Designing a minibinder against a bacterial alanine acetyltransferase

This site on a bacterial alanine acetyltransferase mixes aromatic rings with charged side chains and exposed backbone. Covering the rings is generally favorable, but a polar group that loses its water needs a new partner, so a binder has to solve both problems at once. All structures and binding effects here come from models, and none is an experimental finding.

The target sequence: MFSYSVNADTQMRLLEVRDADPLFALLDQSRSYLREWLPFVDGTRTAKDTQDFIQGGLQQYASNNGFELGIWYRGELAGVLGLHYIHWPNRLTSIGYWMGERFQGRAIMTNACRALTDILFKEYGLNRVEIRVASQNLKSRAIPERLGFQNEGCRRQAEWLYDHYVDHVIYGMLAQDWKV

The starting 72-residue minibinder: MKVEYKGKEYNVFFPKNITEEERKEFLKALRENLPALVEDKKPVAFLVESPSGRYVIFTDEEGNVFIKLRMY

The predicted pose of the binder on its target:
Amino acid sequence: MFSYSVNADTQMRLLEVRDADPLFALLDQSRSYLREWLPFVDGTRTAKDTQDFIQGGLQQYASNNGFELGIWYRGELAGVLGLHYIHWPNRLTSIGYWMGERFQGRAIMTNACRALTDILFKEYGLNRVEIRVASQNLKSRAIPERLGFQNEGCRRQAEWLYDHYVDHVIYGMLAQDWKV
Amino acid sequence: MKVEYKGKEYNVFFPKNITEEERKEFLKALRENLPALVEDKKPVAFLVESPSGRYVIFTDEEGNVFIKLRMY
């Protein structure tokens, strides 16, 4: 089994079908917290739903169109980090992420995003990595800001979230600006 | 299901548990982006938002079209 070591406490690897139950448990423990900004939460009702997500991610990986990573903190599944897609003609991707509620405040996602972004520029040869975040989701916005992504503007009312619209801030990083 | 573009048919695989309105919106987005999805020599994908979540539309090397829910 292949695992990428982010640091002594944190590993990330491709989500596999065997991770469906622990992923569902992590989400289920964090529903109210995650629901604030994530539209999929109410529709994720069983481990079959997380299994379908993982299967879809494996299909994308096989088609070179993106992949889904789990983040393990001290051996526990703590979050998800993945590529929505890879746009190869323009050599760009958009990444998304979340952490379980009890794993907040530990810099885990910032370190994982740094490692993934480095891989995407150096091993995948991409030119651009994007992060889109709801404008009021300050915790998620802090990650691209700490990593030096440029705030490239706001898309007003970009997403319907359960019962209201949210704006999206677009963060971009270019390979030429990425500091090792 | 199949969609036609320039005389070729492409299989389309929808996610489970979507509304008929979402299905219509996915088909509209698919038809608007189908040239990019099937004409490029390299894989192309794009994201579609809907009331039930965020979805990616992508193809495999056989030209099958998949629409999959994102969980982030």

Every mutation is in the binder, and each variant is made from and compared with the running best.

Lys42Ile + Tyr72Arg is predicted to be severely damaging. Originally, loop residue Lys42 rests on target Trp88, while Tyr72 nestles among target Phe53, Val80, His84 and Tyr97 and hydrogen-bonds to Glu68 and the Leu83 backbone. The variant cannot be placed reliably, so blaming the lost ring is only a guess.

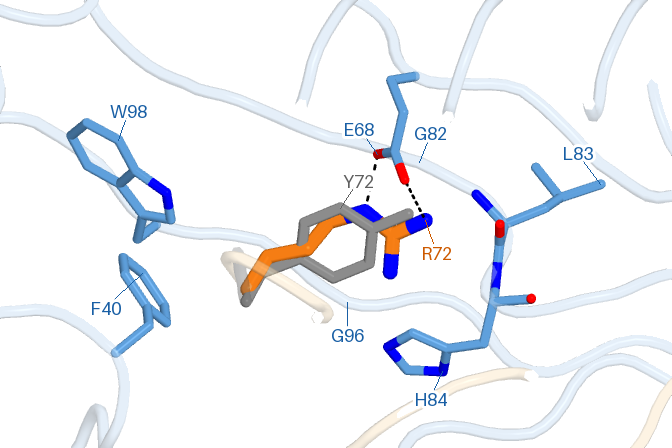
Tyr72Arg near target Glu68, Leu83 and His84, with the old side chain gray, the new one orange and target residues blue. Dashes in these pictures mark polar contacts in a single prediction; the text goes by what most predictions agree on, which may be fewer bonds.

Gly53Met + Phe66Gln is predicted to be deleterious. The binder's Gly53 grazes target Pro39 from a loop, and its Phe66 lies against target Gln59 from strand 5. The modelled placement is again uncertain, leaving the cause unresolved.

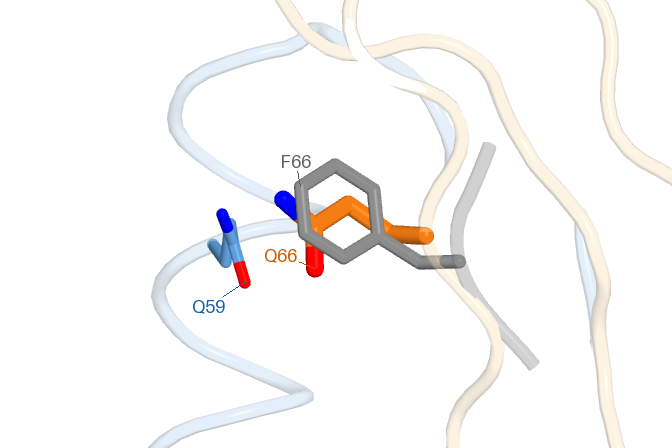
Phe66Gln beside target Gln59.

Lys68Arg, on strand 5, is predicted to be beneficial. Lysine merely leans on target Gly56, whereas arginine forms a salt bridge with target Glu68 and hydrogen-bonds to Gln60 and the backbone of Phe53 and Gly56. Its broad guanidinium group probably helps by serving several acceptors at once. This becomes the running best.

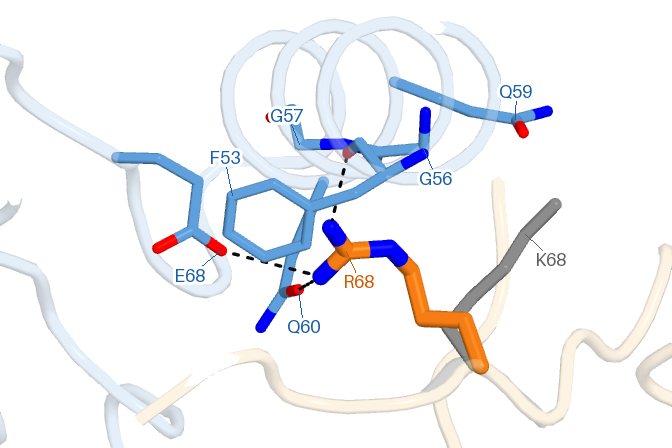
Lys68Arg with target Phe53, Gly56, Gln60 and Glu68.

For Arg68Gln, the predicted effect is damaging. Glutamine touches target Gly56 and bonds to Gln59, but gives up the salt bridge and arginine's hydrogen bonds. A shorter, uncharged group apparently cannot maintain that network.

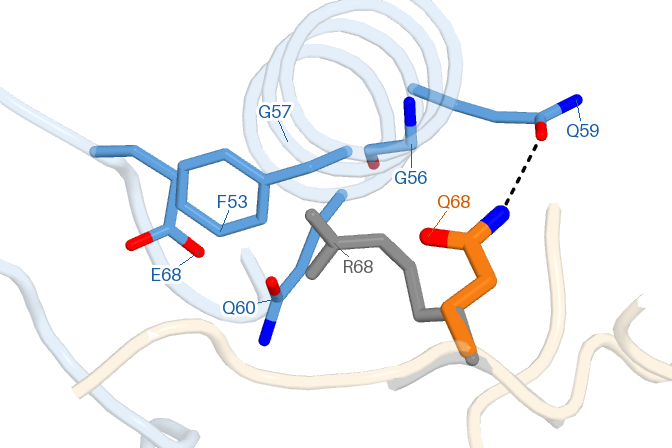
Arg68Gln with target Gly56, Gln59 and Glu68.

Arg70Asn, in the binder's tail, is predicted to be neutral. Arginine pairs with target Glu68 and bonds to Gln60, His84 and the Leu83 backbone, while asparagine hardly reaches the surface. The contacts do not explain why losing so much costs so little. Arg70 stays.

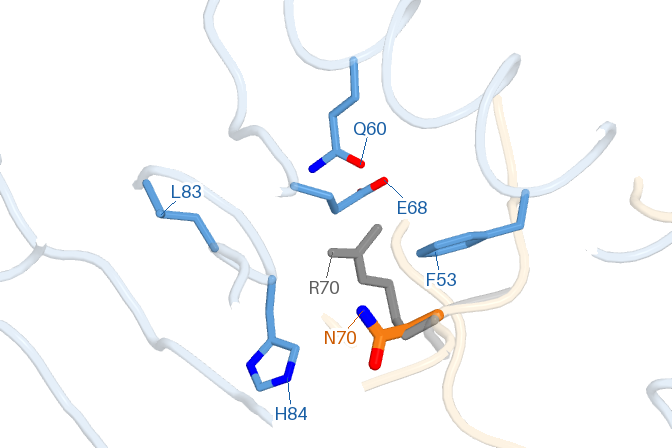
Arg70Asn with target Gln60, Glu68, Leu83 and His84.

Lys42Met is predicted to be tolerated, without a gain. Methionine keeps the contact with target Trp88 and adds Pro89, suggesting that this loop position does not need a charge. It is not carried forward.

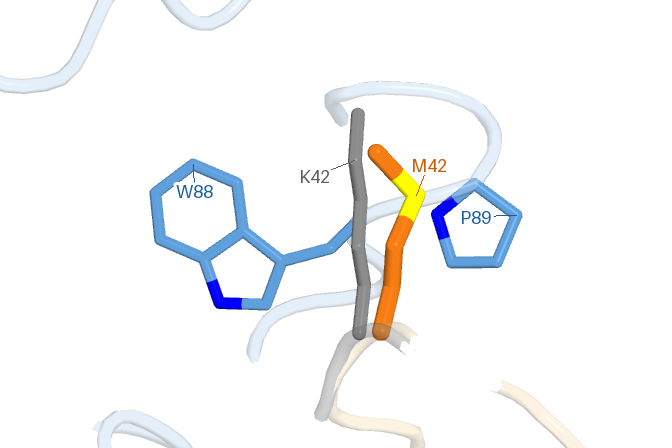
Lys42Met beside target Trp88 and Pro89.

With Thr59Ser + Tyr72Arg, the prediction is strongly deleterious. On binder strand 4, Ser59 makes a backbone hydrogen bond to target Asn65, which threonine only skims. Arg72, however, keeps just target Gly96 and Tyr97 from tyrosine's many partners, and binder Glu49 loses its salt bridge to target Arg132. Both variants containing Arg72 fare badly, which points to the tyrosine, though neither isolates it.

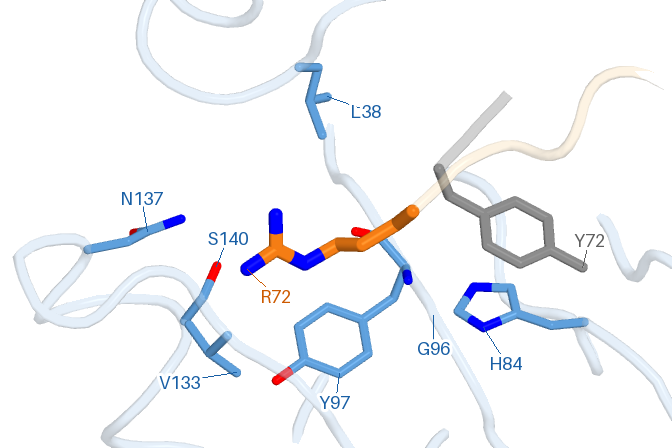
Tyr72Arg with target His84, Gly96 and Tyr97.

Pro51Arg + Val56Thr is predicted to be advantageous. Both original residues make only glancing contact. Now Arg51 extends from its loop to lie on target Trp160 and hydrogen-bond to Tyr165, while Thr56 on strand 4 bonds to the target's His84 backbone. Either could account for the gain, and both enter the running best.

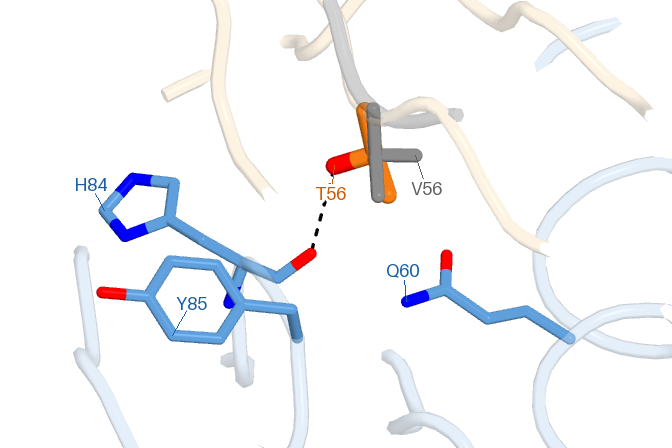
Val56Thr with target Gln60, His84 and Tyr85.

Leu47Ile, on strand 3, is predicted to be damaging. Both isomers sit against target His84 and Tyr85, although binder Phe58 loses touch with target Ser63. Branching nearer the backbone may spoil the fit, but the contacts offer little explanation.

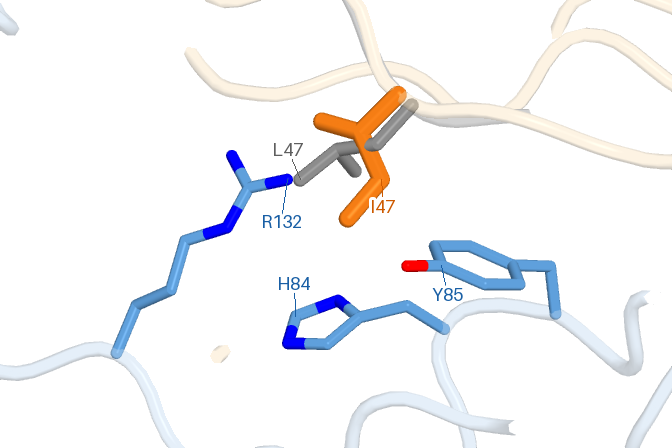
Leu47Ile with target His84, Tyr85 and Arg132.

Ala45Arg + Arg70Lys has a deleterious predicted effect. Lys70 reproduces arginine's contacts. On strand 3, alanine touches only target Asn65, whereas Arg45 bonds to it and reaches Tyr85 and Ile86. Meanwhile binder Arg51 loses its bond to target Tyr165. Added bulk at 45 may shift the binder, though the two mutations cannot be separated here.

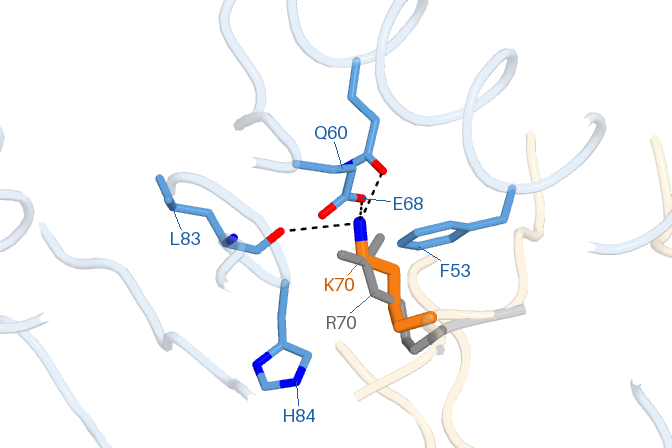
Arg70Lys with target Gln60, Glu68, Leu83 and His84.

Phe46Ala is predicted to be damaging. This strand 3 ring only brushes target Tyr85, and alanine makes no lasting contact. Binder Arg54 also loses its bond to the target's Trp37 backbone, so the ring may work indirectly, by supporting the binder's shape.

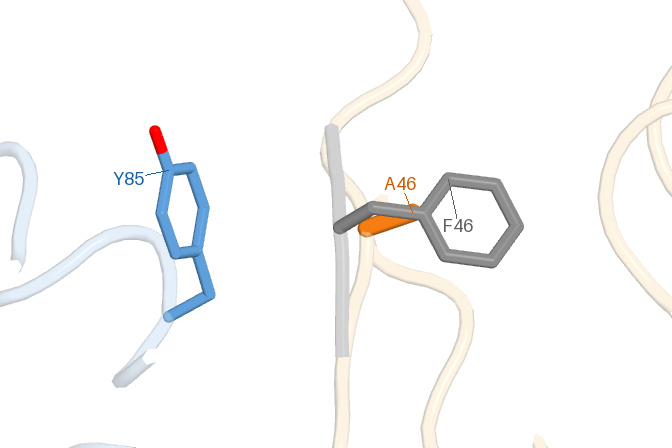
Phe46Ala near target Tyr85.

Thr56Ile is predicted to be highly deleterious. Isoleucine presses on target Tyr85 but has no hydroxyl to bond with the His84 backbone, and binder Arg54 again lets go of target Trp37. Together with the earlier change from valine, this suggests a preference for a small hydrogen-bonding side chain.

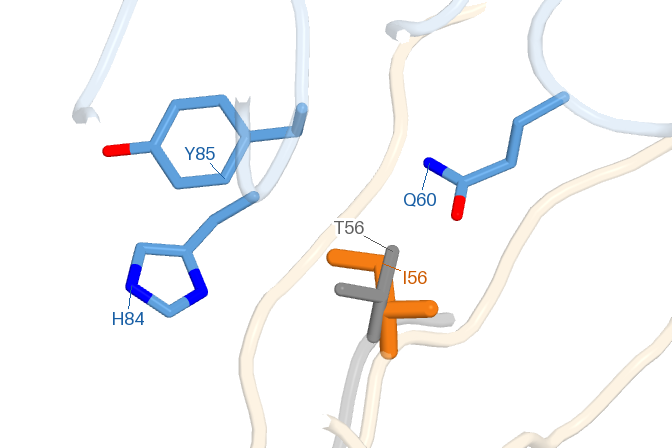
Thr56Ile with target Gln60, His84 and Tyr85.

Ala45Phe is predicted to be damaging. The ring adds target Tyr85 and His87 to alanine's contact with Asn65, but binder Arg51 loses target Tyr165, as it did with Arg45. A large residue here seems to buy local contact at the expense of the wider fit.

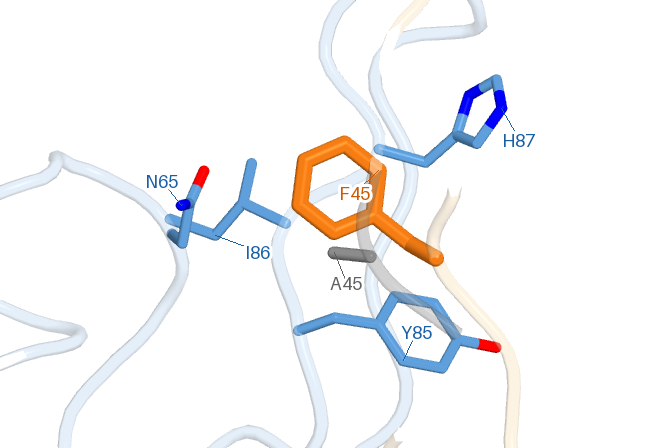
Ala45Phe with target Asn65, Tyr85 and His87.

For Arg70Glu, the predicted outcome is severely damaging. Glutamate bonds to target His84, but replaces the salt bridge to target Glu68 with two neighboring negative charges. Since uncharged asparagine is tolerated, repulsion is a likelier cause than the missing bridge.

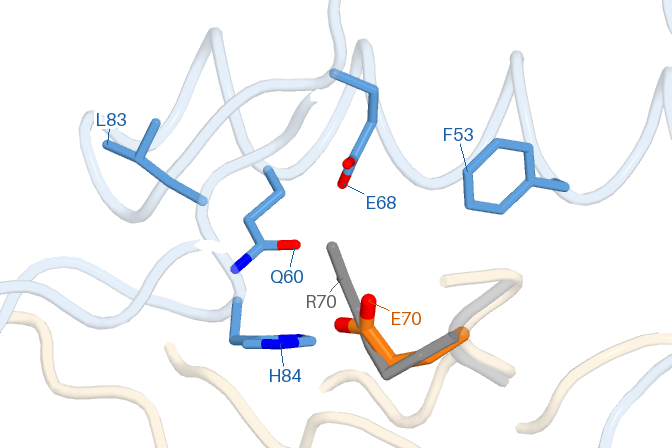
Arg70Glu with target Gln60, Glu68 and His84.

Ala45Gly is predicted to be beneficial. Glycine gives up alanine's packing on target Asn65 and scarcely contacts anything. The neighboring binder loop gains, however: Asp40 meets target Pro89, Lys42 settles on target Trp88, and Pro43 forms a backbone-to-backbone hydrogen bond with that tryptophan. Removing the methyl group plausibly lets the loop approach more closely. Gly45 joins the running best.

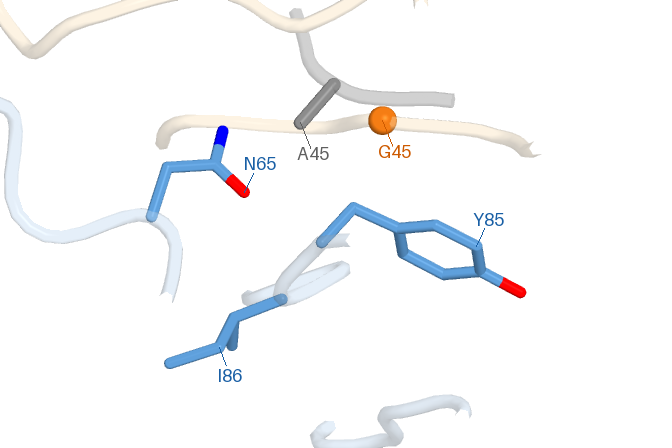
Ala45Gly with target Asn65, Tyr85 and Ile86.

Lys42Ser is predicted to be neutral. Serine keeps target Pro89 and loses Trp88, so this side chain's contact with the ring appears dispensable. Lys42 is retained.

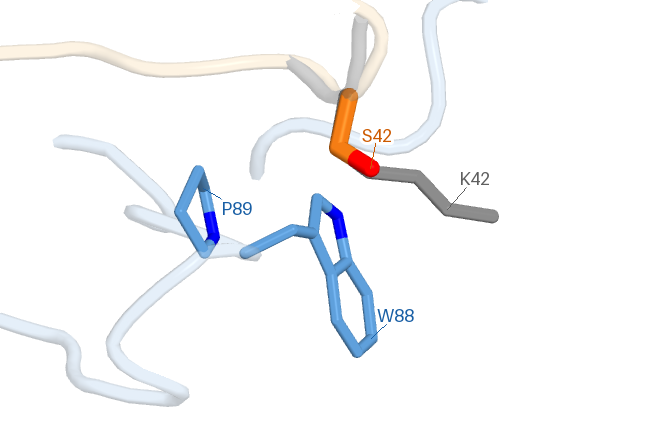
Lys42Ser beside target Trp88 and Pro89.

Leu47Asn + Arg68Gln is predicted to be deleterious. Asn47 preserves leucine's contacts with target His84 and Tyr85 and adds a bond to His84. Gln68 bonds to the target's Gly56 backbone but forfeits Phe53, Gln60 and Glu68, and binder Thr56 loses its backbone partner. Arg68Gln is unfavorable alone, so the effect of Asn47 remains unclear.

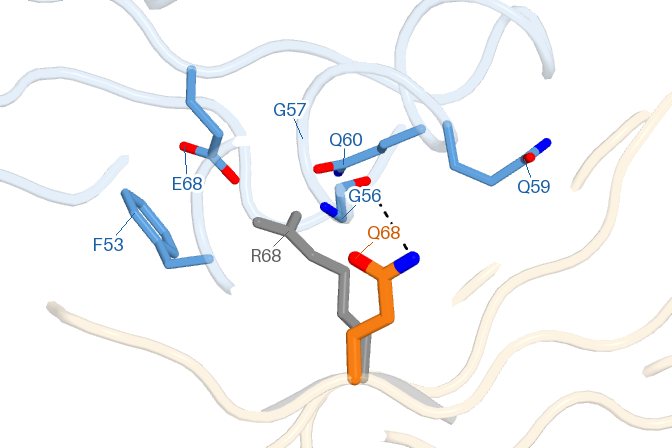
Arg68Gln with target Phe53, Gly56, Gln60 and Glu68.

Arg70Lys + Met71Leu is predicted to be tolerated, with little net change. Lysine again matches arginine's contacts. Next along the tail, leucine keeps methionine's packing on target Phe40 and Phe53 and its backbone bond to Trp98, trading Thr44 for Thr50. Conserving the chemistry probably preserves the fit. Neither mutation is kept.

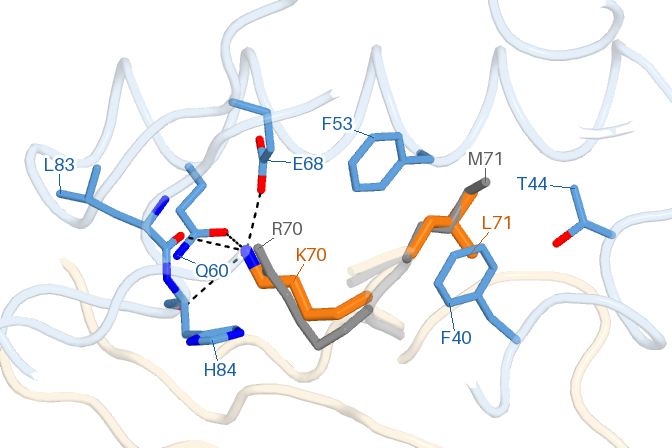
Arg70Lys + Met71Leu with target Phe40, Phe53, Glu68 and His84.

The best design overall carries Ala45Gly + Pro51Arg + Val56Thr + Lys68Arg. It is predicted to be strongly advantageous relative to the start, and its interface is modelled with confidence.

Its sequence: MKVEYKGKEYNVFFPKNITEEERKEFLKALRENLPALVEDKKPVGFLVESRSGRYTIFTDEEGNVFIRLRMY

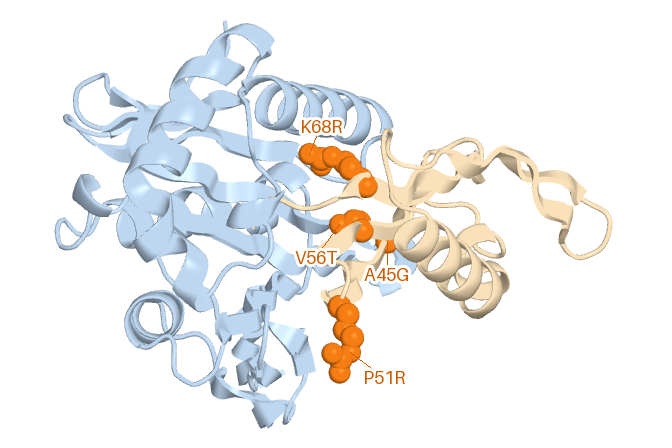
The final complex, with the target pale blue, the binder pale orange and side chains that differ from the start as orange spheres.

The predictions favor a binder whose tail fills the target's aromatic pocket, with tyrosine at 72 and a nonpolar methionine or leucine at 71. Near target Glu68, they favor arginine at binder position 68 over lysine or glutamine. Position 70 is more permissive, accepting asparagine and apparently lysine, but glutamate should be avoided.

Along the binder's strands, the models prefer threonine at 56 to bond with the target's His84 backbone, leucine over isoleucine at 47, and phenylalanine over alanine at 46. Binder Arg51 on target Trp160 and Tyr165 belongs to the favored design, though its own contribution is untested, as are the salt bridges from binder Glu49 and Arg54 to target Arg132 and Glu159. Position 42 takes lysine, methionine or serine. Bulk is best avoided at 45, where glycine appears to leave room for the adjoining loop to meet target Trp88.